# A nanobody on the helices and loops of KdsC

The surface covered here is a patch of helices and loops on KdsC, a bacterial 3-deoxy-D-manno-octulosonate 8-phosphate phosphatase. It mixes nonpolar side chains with charged residues and exposed backbone. Every structure and binding outcome below is predicted; none is measured.

Target: MYNGLTERARAIRMVITDCDGVLTDNGVYYGAEGEILKRFSIRDGMGVERLRTLAGIATGIVTGEQSPSIRRRAEKLGIEECHLGISDKAAVLQSIACRRTLPLAAIAYIGDDINDLGAMSLAGLCACPTDALPEVKNRADFICTQAGGHGAFREFAELILAAHIKS

Starting nanobody: QVQLVESGGGLVQAGGSLRLSCAASGSIKDANQVGWYRQAPGKQRELVAAITIPGKIYYADSVKGRFTISRDNAKNTVYLQMNSLKPGDTAVYYCNLFFATEGGFSAYWGQGTQVTVSS

Predicted starting complex, target first:
């Protein structure tokens, strides 16, 4: 459903993202001591910076994961809303909107898996990477052409930016 | 400026019903969101129900199936029908409107109405 997509994108004042499968490729690297690394895309990082500097749009991360690398990445990118270990993503998204005095129409969300569906249905505009689950694609307002961890977040960020930057 | 006045709160037994009304001093037809929030003592304010554009309706999971939000644009009034009330629904309920502005959104809030559900 892409009708009115630009109008909905123009209303966005904050972008909330899942981490695994959106900012990463859903790969986890395990060693003898457990999870070692996550890989993040530099292109997605620039999307976060461009949203902030060009449109004043903040980015938040909401994830069920507790991995310290996510917090370190959030710190590097200046992401203040970094919510780890979350089982109810929709509740956190609503809490963020409430604290920031924003309507739901002002919140964008990008996710890739079943546990993102609640947050996606709550957001004013929702997206998913090209490699998201079929059920998630069916619910998304915008399906990225890029995969998670390979520019999907950046693609969504640029869609929103285009609606805010008048030429 | 739009002013919002809530009514219909009060004390009710568990399992009972209440209907909250929110009268706006101006038109609500172009609001980006009309909604009801609640805040219990010591807790953060939470969104209970909202109608957004283009007419999408949100309910918090804790009230889904029991609460119904509606609006009457001709009367500039927003309603919250609350059925099967539980002690956990006890809170101050706030009516809220958001309107788009050139640089963002303007939020308008009522003063709140107390709802108390006794067990």
């Amino acid at each position: 459903m892409y009708n009115g997509l630009t109008e909905r994108a123009r209303a966005i004042r904050m972008v909330i993202t899942d981490c695994d499968g959106v900012l990463t490729d859903n790969g986890v690297y395990y060693g003898a001591e457990g999870e070692i690394l996550k890989r993040f895309s530099i292109r997605d990082g620039m999307g976060v910076e461009r949203l902030r500097t060009l449109a004043g749009i903040a980015t938040g991360i909401v994830t069920g994961e507790q991995s310290p690398s996510i917090r370190r990445r959030a710190e590097k990118l200046g992401i203040e809303e970094c919510h780890l270990g979350i089982s109810d993503k929709a509740a956190v998204l609503q809490s963020i909107a409430c604290r920031r005095t924003l309507p739901l129409a002002a919140i964008a969300y990008i996710g890739d898996d079943i546990n993102d569906l609640g947050a996606m249905s709550l957001a004013g505009l929702c997206a998913c990477p090209t490699d998201a689950l079929p059920e998630v694609k069916n619910r998304a307002d915008f399906i990225c052409t890029q995969a998670g961890g390979h520019g999907a977040f950046r693609e969504f960020a640029e869609l929103i930016l285009a609606a805010h930057i008048k030429s | 400026q739009v002013q919002l006045v809530e009514s219909g709160g009060g004390l009710v037994q568990a399992g009972g019903s209440l209907r909250l009304s929110c009268a706006a001093s101006g038109s609500i037809k172009d609001a980006n969101q009309v909604g009801w929030y609640r805040q219990a003592p010591g807790k953060q304010r939470e969104l209970v129900a909202a109608i957004t554009i283009p007419g999408k309706i949100y309910y918090a999971d804790s009230v889904k199936g029991r609460f119904t939000i509606s609006r009457d644009n001709a009367k500039n009034t927003v309603y919250l029908q609350m059925n099967s009330l539980k002690p956990g629904d006890t809170a101050v309920y706030y009516c809220n409107l958001f309107f788009a502005t050139e640089g963002g959104f303007s939020a308008y809030w009522g003063q709140g109405t107390q709802v108390t559900v006794s067990s």

Numbering is sequential along each chain, with no antibody scheme. Initially, binder Q33, F98 and F105 surround target P103, while binder L47, T52 and Y58 meet target L104. Each mutant is built from and compared with the baseline, the best design so far. All replacements are in the binder.

## Y58Q + G103F + F105V

In the presence of Y58Q + G103F + F105V, predicted binding is greatly diminished. No reliable pose emerges. The mutant gives up aromatic rings against target L104, L122 and P103 and adds bulk near target R13; any of these could be responsible.

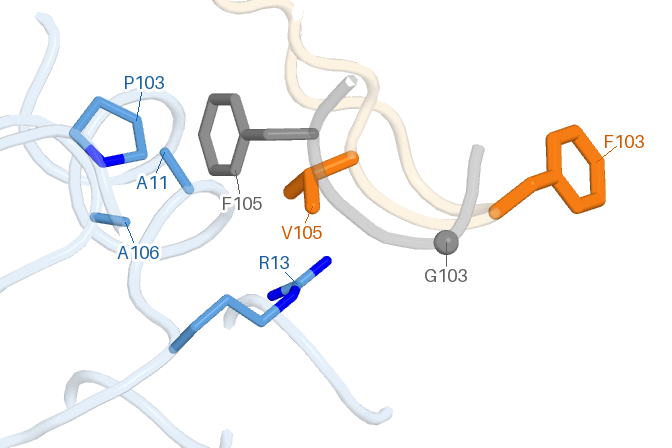
F105V and G103F beside target A11, R13, P103 and A106, with old side chains gray, new ones orange and target residues blue. These views use one predicted model apiece and draw its polar contacts as dashes; the text follows the consensus of the predictions, so the two can differ.

## K29S + Y58N + F105L

Provided K29S + Y58N + F105L is present, the binder's hold is predicted to tighten. In a shifted pose, binder N58 still meets target L104 and L122 and adds a hydrogen bond to the S121 backbone. Binder L105 keeps target R13 and P103, while position 29 makes no lasting contact. All three replacements enter the baseline.

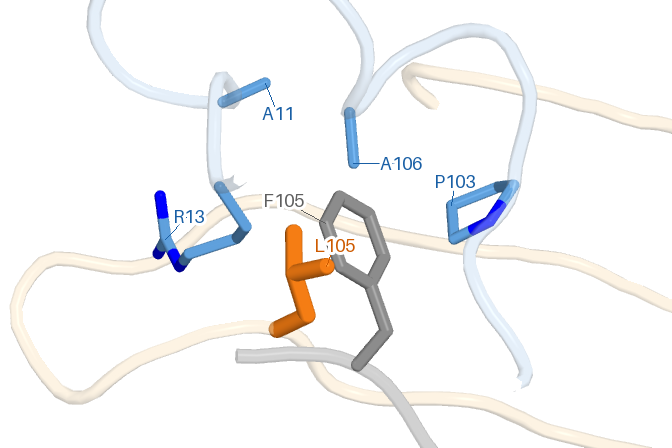
F105L beside target A11, R13, P103 and A106.

## F98D + T101M

Following F98D + T101M, modelled binding is sharply reduced. The complex has no dependable pose. Binder T101 only grazed target R13, so the likelier cause is placing a carboxylate where binder F98 covered nonpolar target P103.

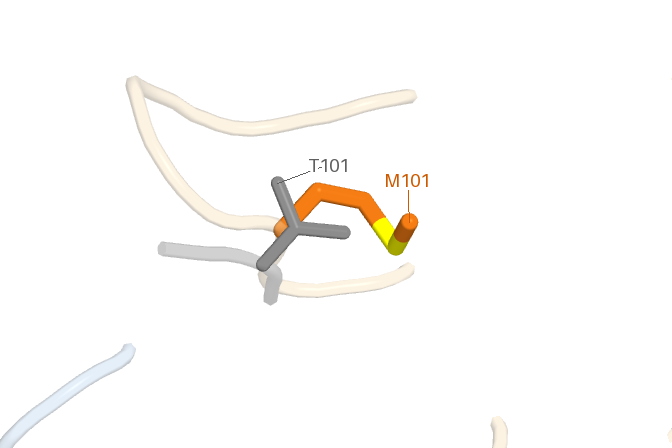
T101M laid onto the baseline pose, with no target residue close enough to draw.

## I53T + E102N

As long as I53T + E102N is included, the binder is expected to fall far below the baseline. The smaller binder T53 keeps target R8 but loses E7. Binder N102 trades a salt bridge with target K166 for a hydrogen bond to target R10, perhaps a poor substitute.

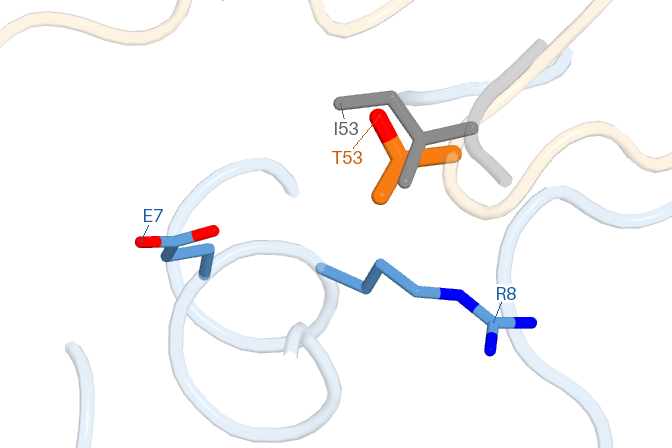
I53T beside target E7 and R8.

## N32I + L105Y

With N32I + L105Y, predicted binding is enhanced. The pose shifts, and CDR1 position 32, previously marginal, now rests against target P103. In CDR3, Y105 keeps target R13 and P103, adds A106 and hydrogen-bonds to the A11 backbone. Tyrosine plausibly suits a site offering both nonpolar surface and a polar partner. Both replacements are kept.

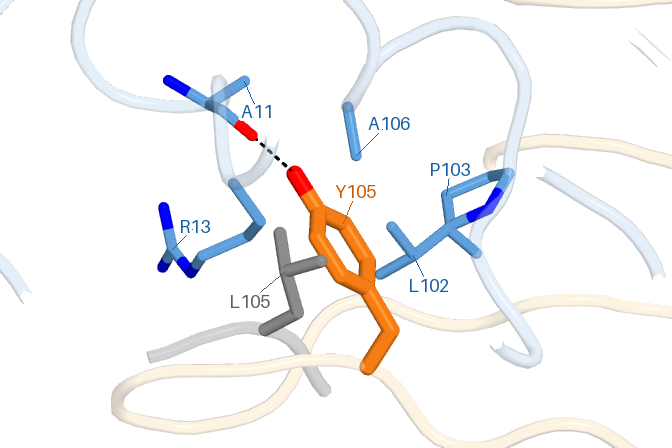
L105Y among target A11, R13, L102, P103 and A106.

## K56Y + G104T

Provided K56Y + G104T is present, the modelled hold loosens markedly. Binder K56 hydrogen-bonded to the target S121 backbone, whereas tyrosine finds no stable partner. Binder position 104 still just brushes target R13, suggesting that the lost lysine matters more.

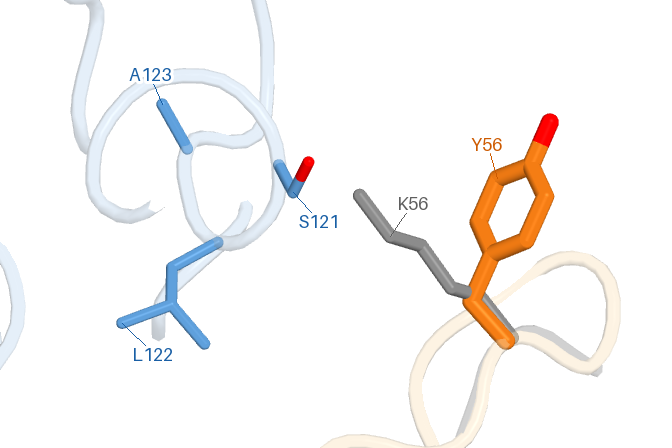
K56Y near target S121, L122 and A123.

## K56N + N58D + Y105N

Following K56N + N58D + Y105N, predicted binding drops steeply. No credible pose remains. The mutant shortens the side chain that reached target S121, puts charge where the binder met target L122 and removes the ring from target P103, so the causes cannot be separated.

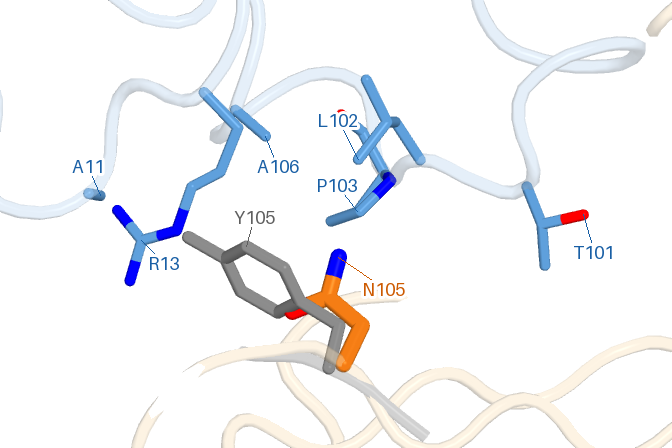
Y105N laid onto the baseline pose near target A11, R13, P103 and A106.

## I32V + F98Y

With I32V + F98Y included, the binder is expected to track the baseline closely. Binder V32 still touches target P103, and binder Y98 covers target T101, L102 and P103 as phenylalanine did. These conservative replacements preserve the local packing, but neither is adopted.

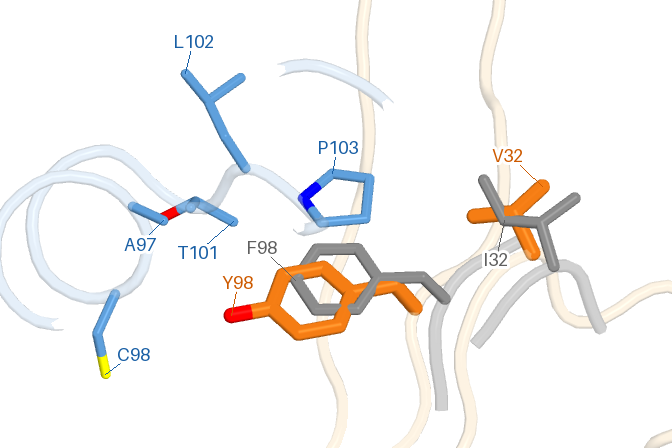
F98Y and I32V beside target C98, T101, L102 and P103.

## T52N + G103Y

In the presence of T52N + G103Y, computed binding is much diminished. Binder N52 largely withdraws from target L104, and binder position 103 loses its backbone hydrogen bond to target R13. Glycine may permit a loop shape that tyrosine resists.

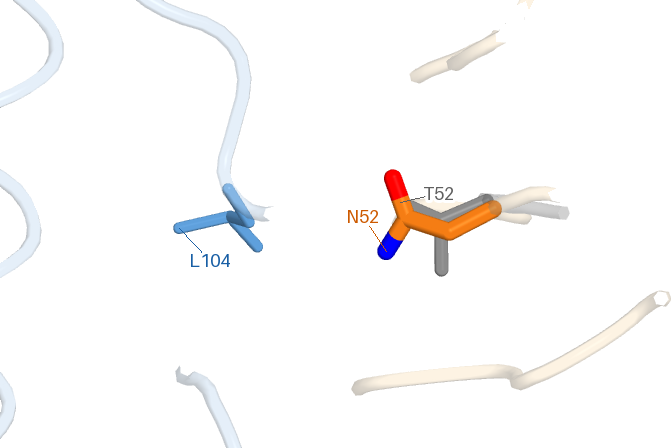
T52N beside target L104.

## Q33S + K56R

Given Q33S + K56R, the hold is predicted to loosen considerably. Serine seems too short to maintain binder Q33's packing on target P103 and hydrogen bond to the L104 backbone. Binder R56 gains a salt bridge with target D141 and trades the S121 backbone for that of A123, but sits near positively charged R8 and R139, which may offset the gain.

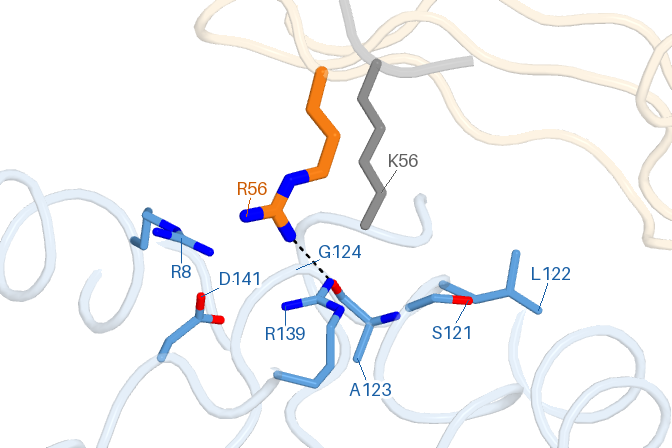
K56R among target R8, S121, A123, R139 and D141.

## F98Y + Y105A

Following F98Y + Y105A, modelled binding is severely reduced. The binder finds no convincing pose. Since F98Y was tolerated alongside I32V, suspicion falls on alanine, which cannot span target A11, R13, P103 and A106.

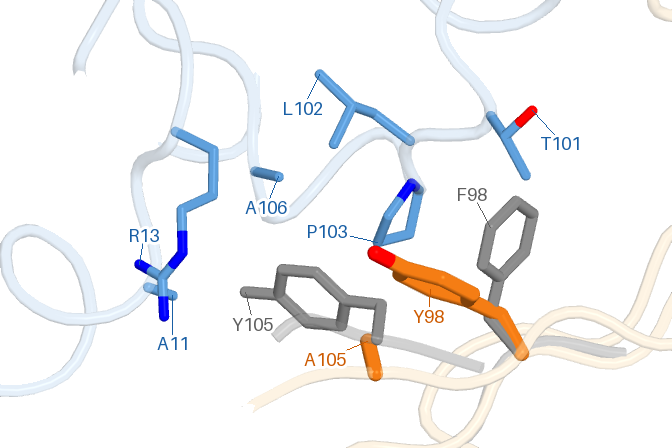
F98Y and Y105A laid onto the baseline pose near target A11, R13, T101 and P103.

## I32L + Q33E + T52A

As long as I32L + Q33E + T52A is included, the binder is predicted to trail the baseline by far. Binder E33 adds a hydrogen bond to the target A105 backbone, but binder L32 and A52 lose target P103 and L104, respectively. The lost packing may outweigh the new bond.

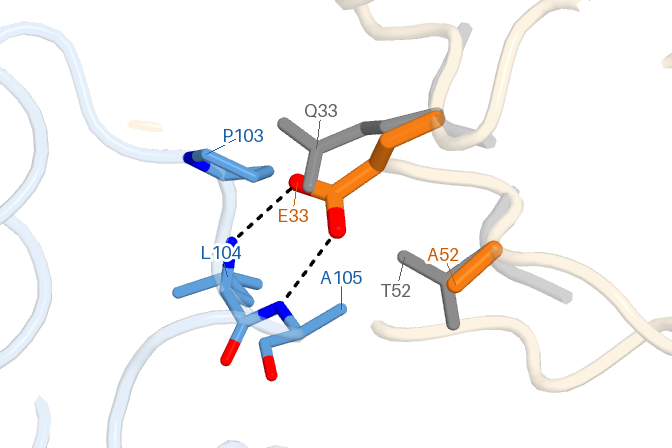
Q33E and T52A beside target P103, L104 and A105.

## T52D + N58Y

In the presence of T52D + N58Y, predicted binding is enhanced. The pose shifts, and binder D52 exchanges packing on target L104 for contact with A105 and a salt bridge with R8. The restored binder Y58 spreads over target L104, L122 and G124. Charge pairing and broader cover may both contribute, and both replacements join the baseline.

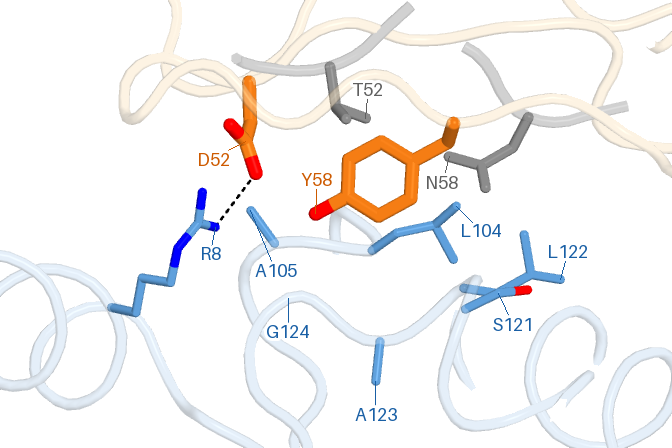
N58Y and T52D among target R8, L104, A105, L122 and G124.

## F98Y + Y105R

Provided F98Y + Y105R is present, the computed hold weakens drastically. No trustworthy pose is found. With F98Y tolerated earlier, arginine is the likelier cause: it removes the ring from target L102 and P103 and would bring positive charge toward target R13.

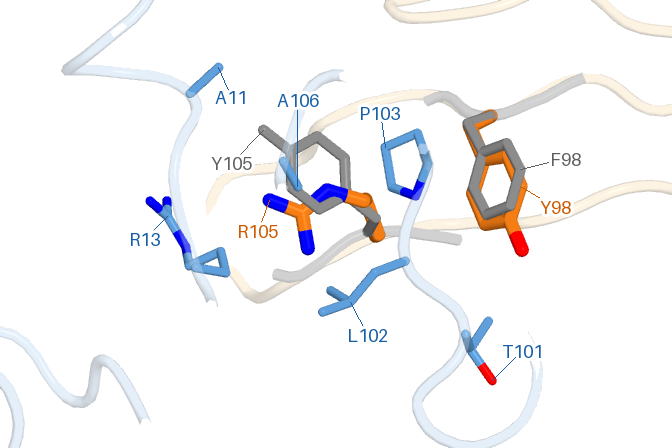
Y105R and F98Y laid onto the baseline pose near target R13, L102 and P103.

## Q33F + G55E + K56R

Following Q33F + G55E + K56R, predicted binding is greatly reduced. The pose becomes uncertain. Phenylalanine lacks the amide that binder Q33 offers the target L104 and A105 backbone. Losing the flexible binder G55, which had no lasting contact, or the lysine bonded to target S121 and A123 could also matter.

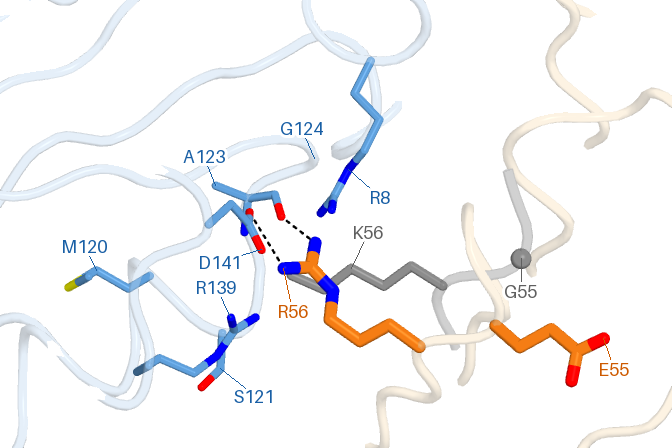
K56R and G55E near target R8, S121, A123, R139 and D141.

## Y58A + A107I

With Y58A + A107I included, the binder is expected to underperform the baseline substantially. Binder A58 keeps target L122 but gives up L104 and G124. Binder I107 gains packing against target T101, apparently too little to compensate.

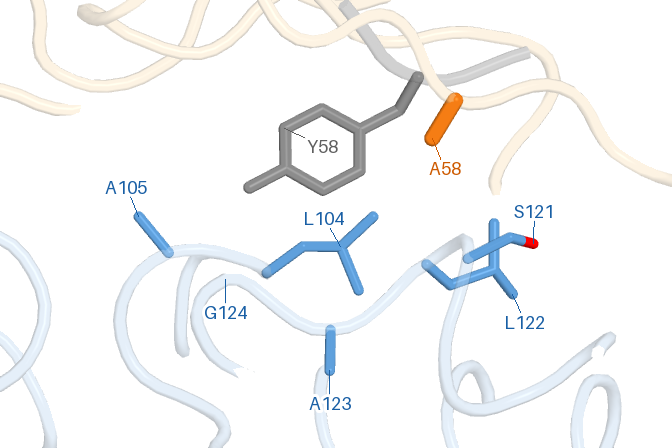
Y58A beside target L104, L122 and G124.

## K56H + Y58W

In the presence of K56H + Y58W, modelled binding is strongly diminished. Binder H56 loses the hydrogen bonds to the target S121 and A123 backbone. In a shifted pose, binder W58 meets target Q94 and L122 but leaves L104 and G124, so the larger ring does not cover the same surface.

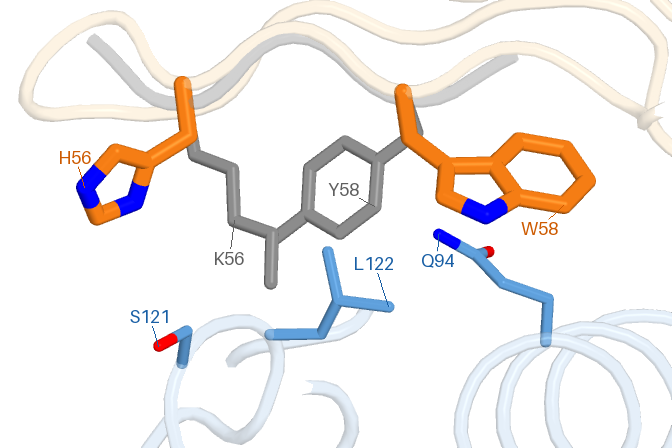
Y58W and K56H near target Q94, S121 and L122, with the old binder laid onto the new pose.

## The resulting design

The best design is the baseline reached with T52D + N58Y. It differs from the start by K29S + N32I + T52D + F105Y, has a confidently modelled interface and is predicted to bind far better.

Final nanobody: QVQLVESGGGLVQAGGSLRLSCAASGSISDAIQVGWYRQAPGKQRELVAAIDIPGKIYYADSVKGRFTISRDNAKNTVYLQMNSLKPGDTAVYYCNLFFATEGGYSAYWGQGTQVTVSS

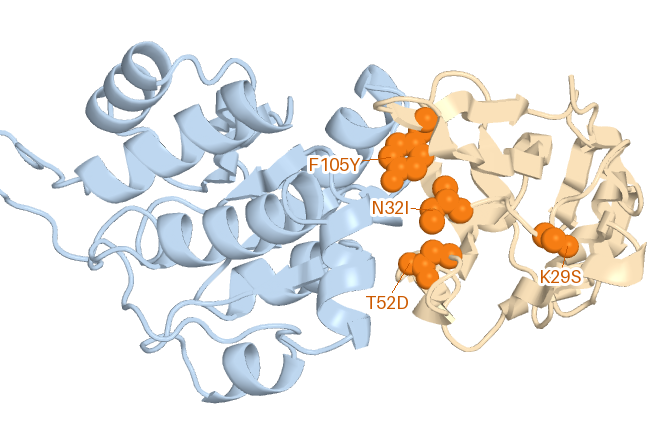
The whole final complex, with the target pale blue, the binder pale orange and side chains that differ from the start as orange spheres.

## What this target wants

The predictions favor nonpolar cover over target P103 and L104, bordered by hydrogen bonds to the target backbone. Because replacements always came in groups, individual preferences are inferences.

In CDR3, the favored side chains are an aromatic at 98, over target T101 to P103, and tyrosine at 105, which also bonds to target A11. In CDR2, they are aspartate at 52 for target R8, lysine at 56 for the target S121 and A123 backbone, and tyrosine at 58 across target L104 and L122. Leucine at binder 105 and asparagine at binder 58 also serve in an earlier baseline. Binder Q33 supplies an amide for the target L104 and A105 backbone, while framework L47 holds target Q94 and L104.

The predictions argue against charge at binder 98, small or charged residues at binder 105, and bulk in place of binder G103. Every mutant replacing binder Q33 or K56 is predicted to bind far worse, even when it gains a hydrogen bond or salt bridge.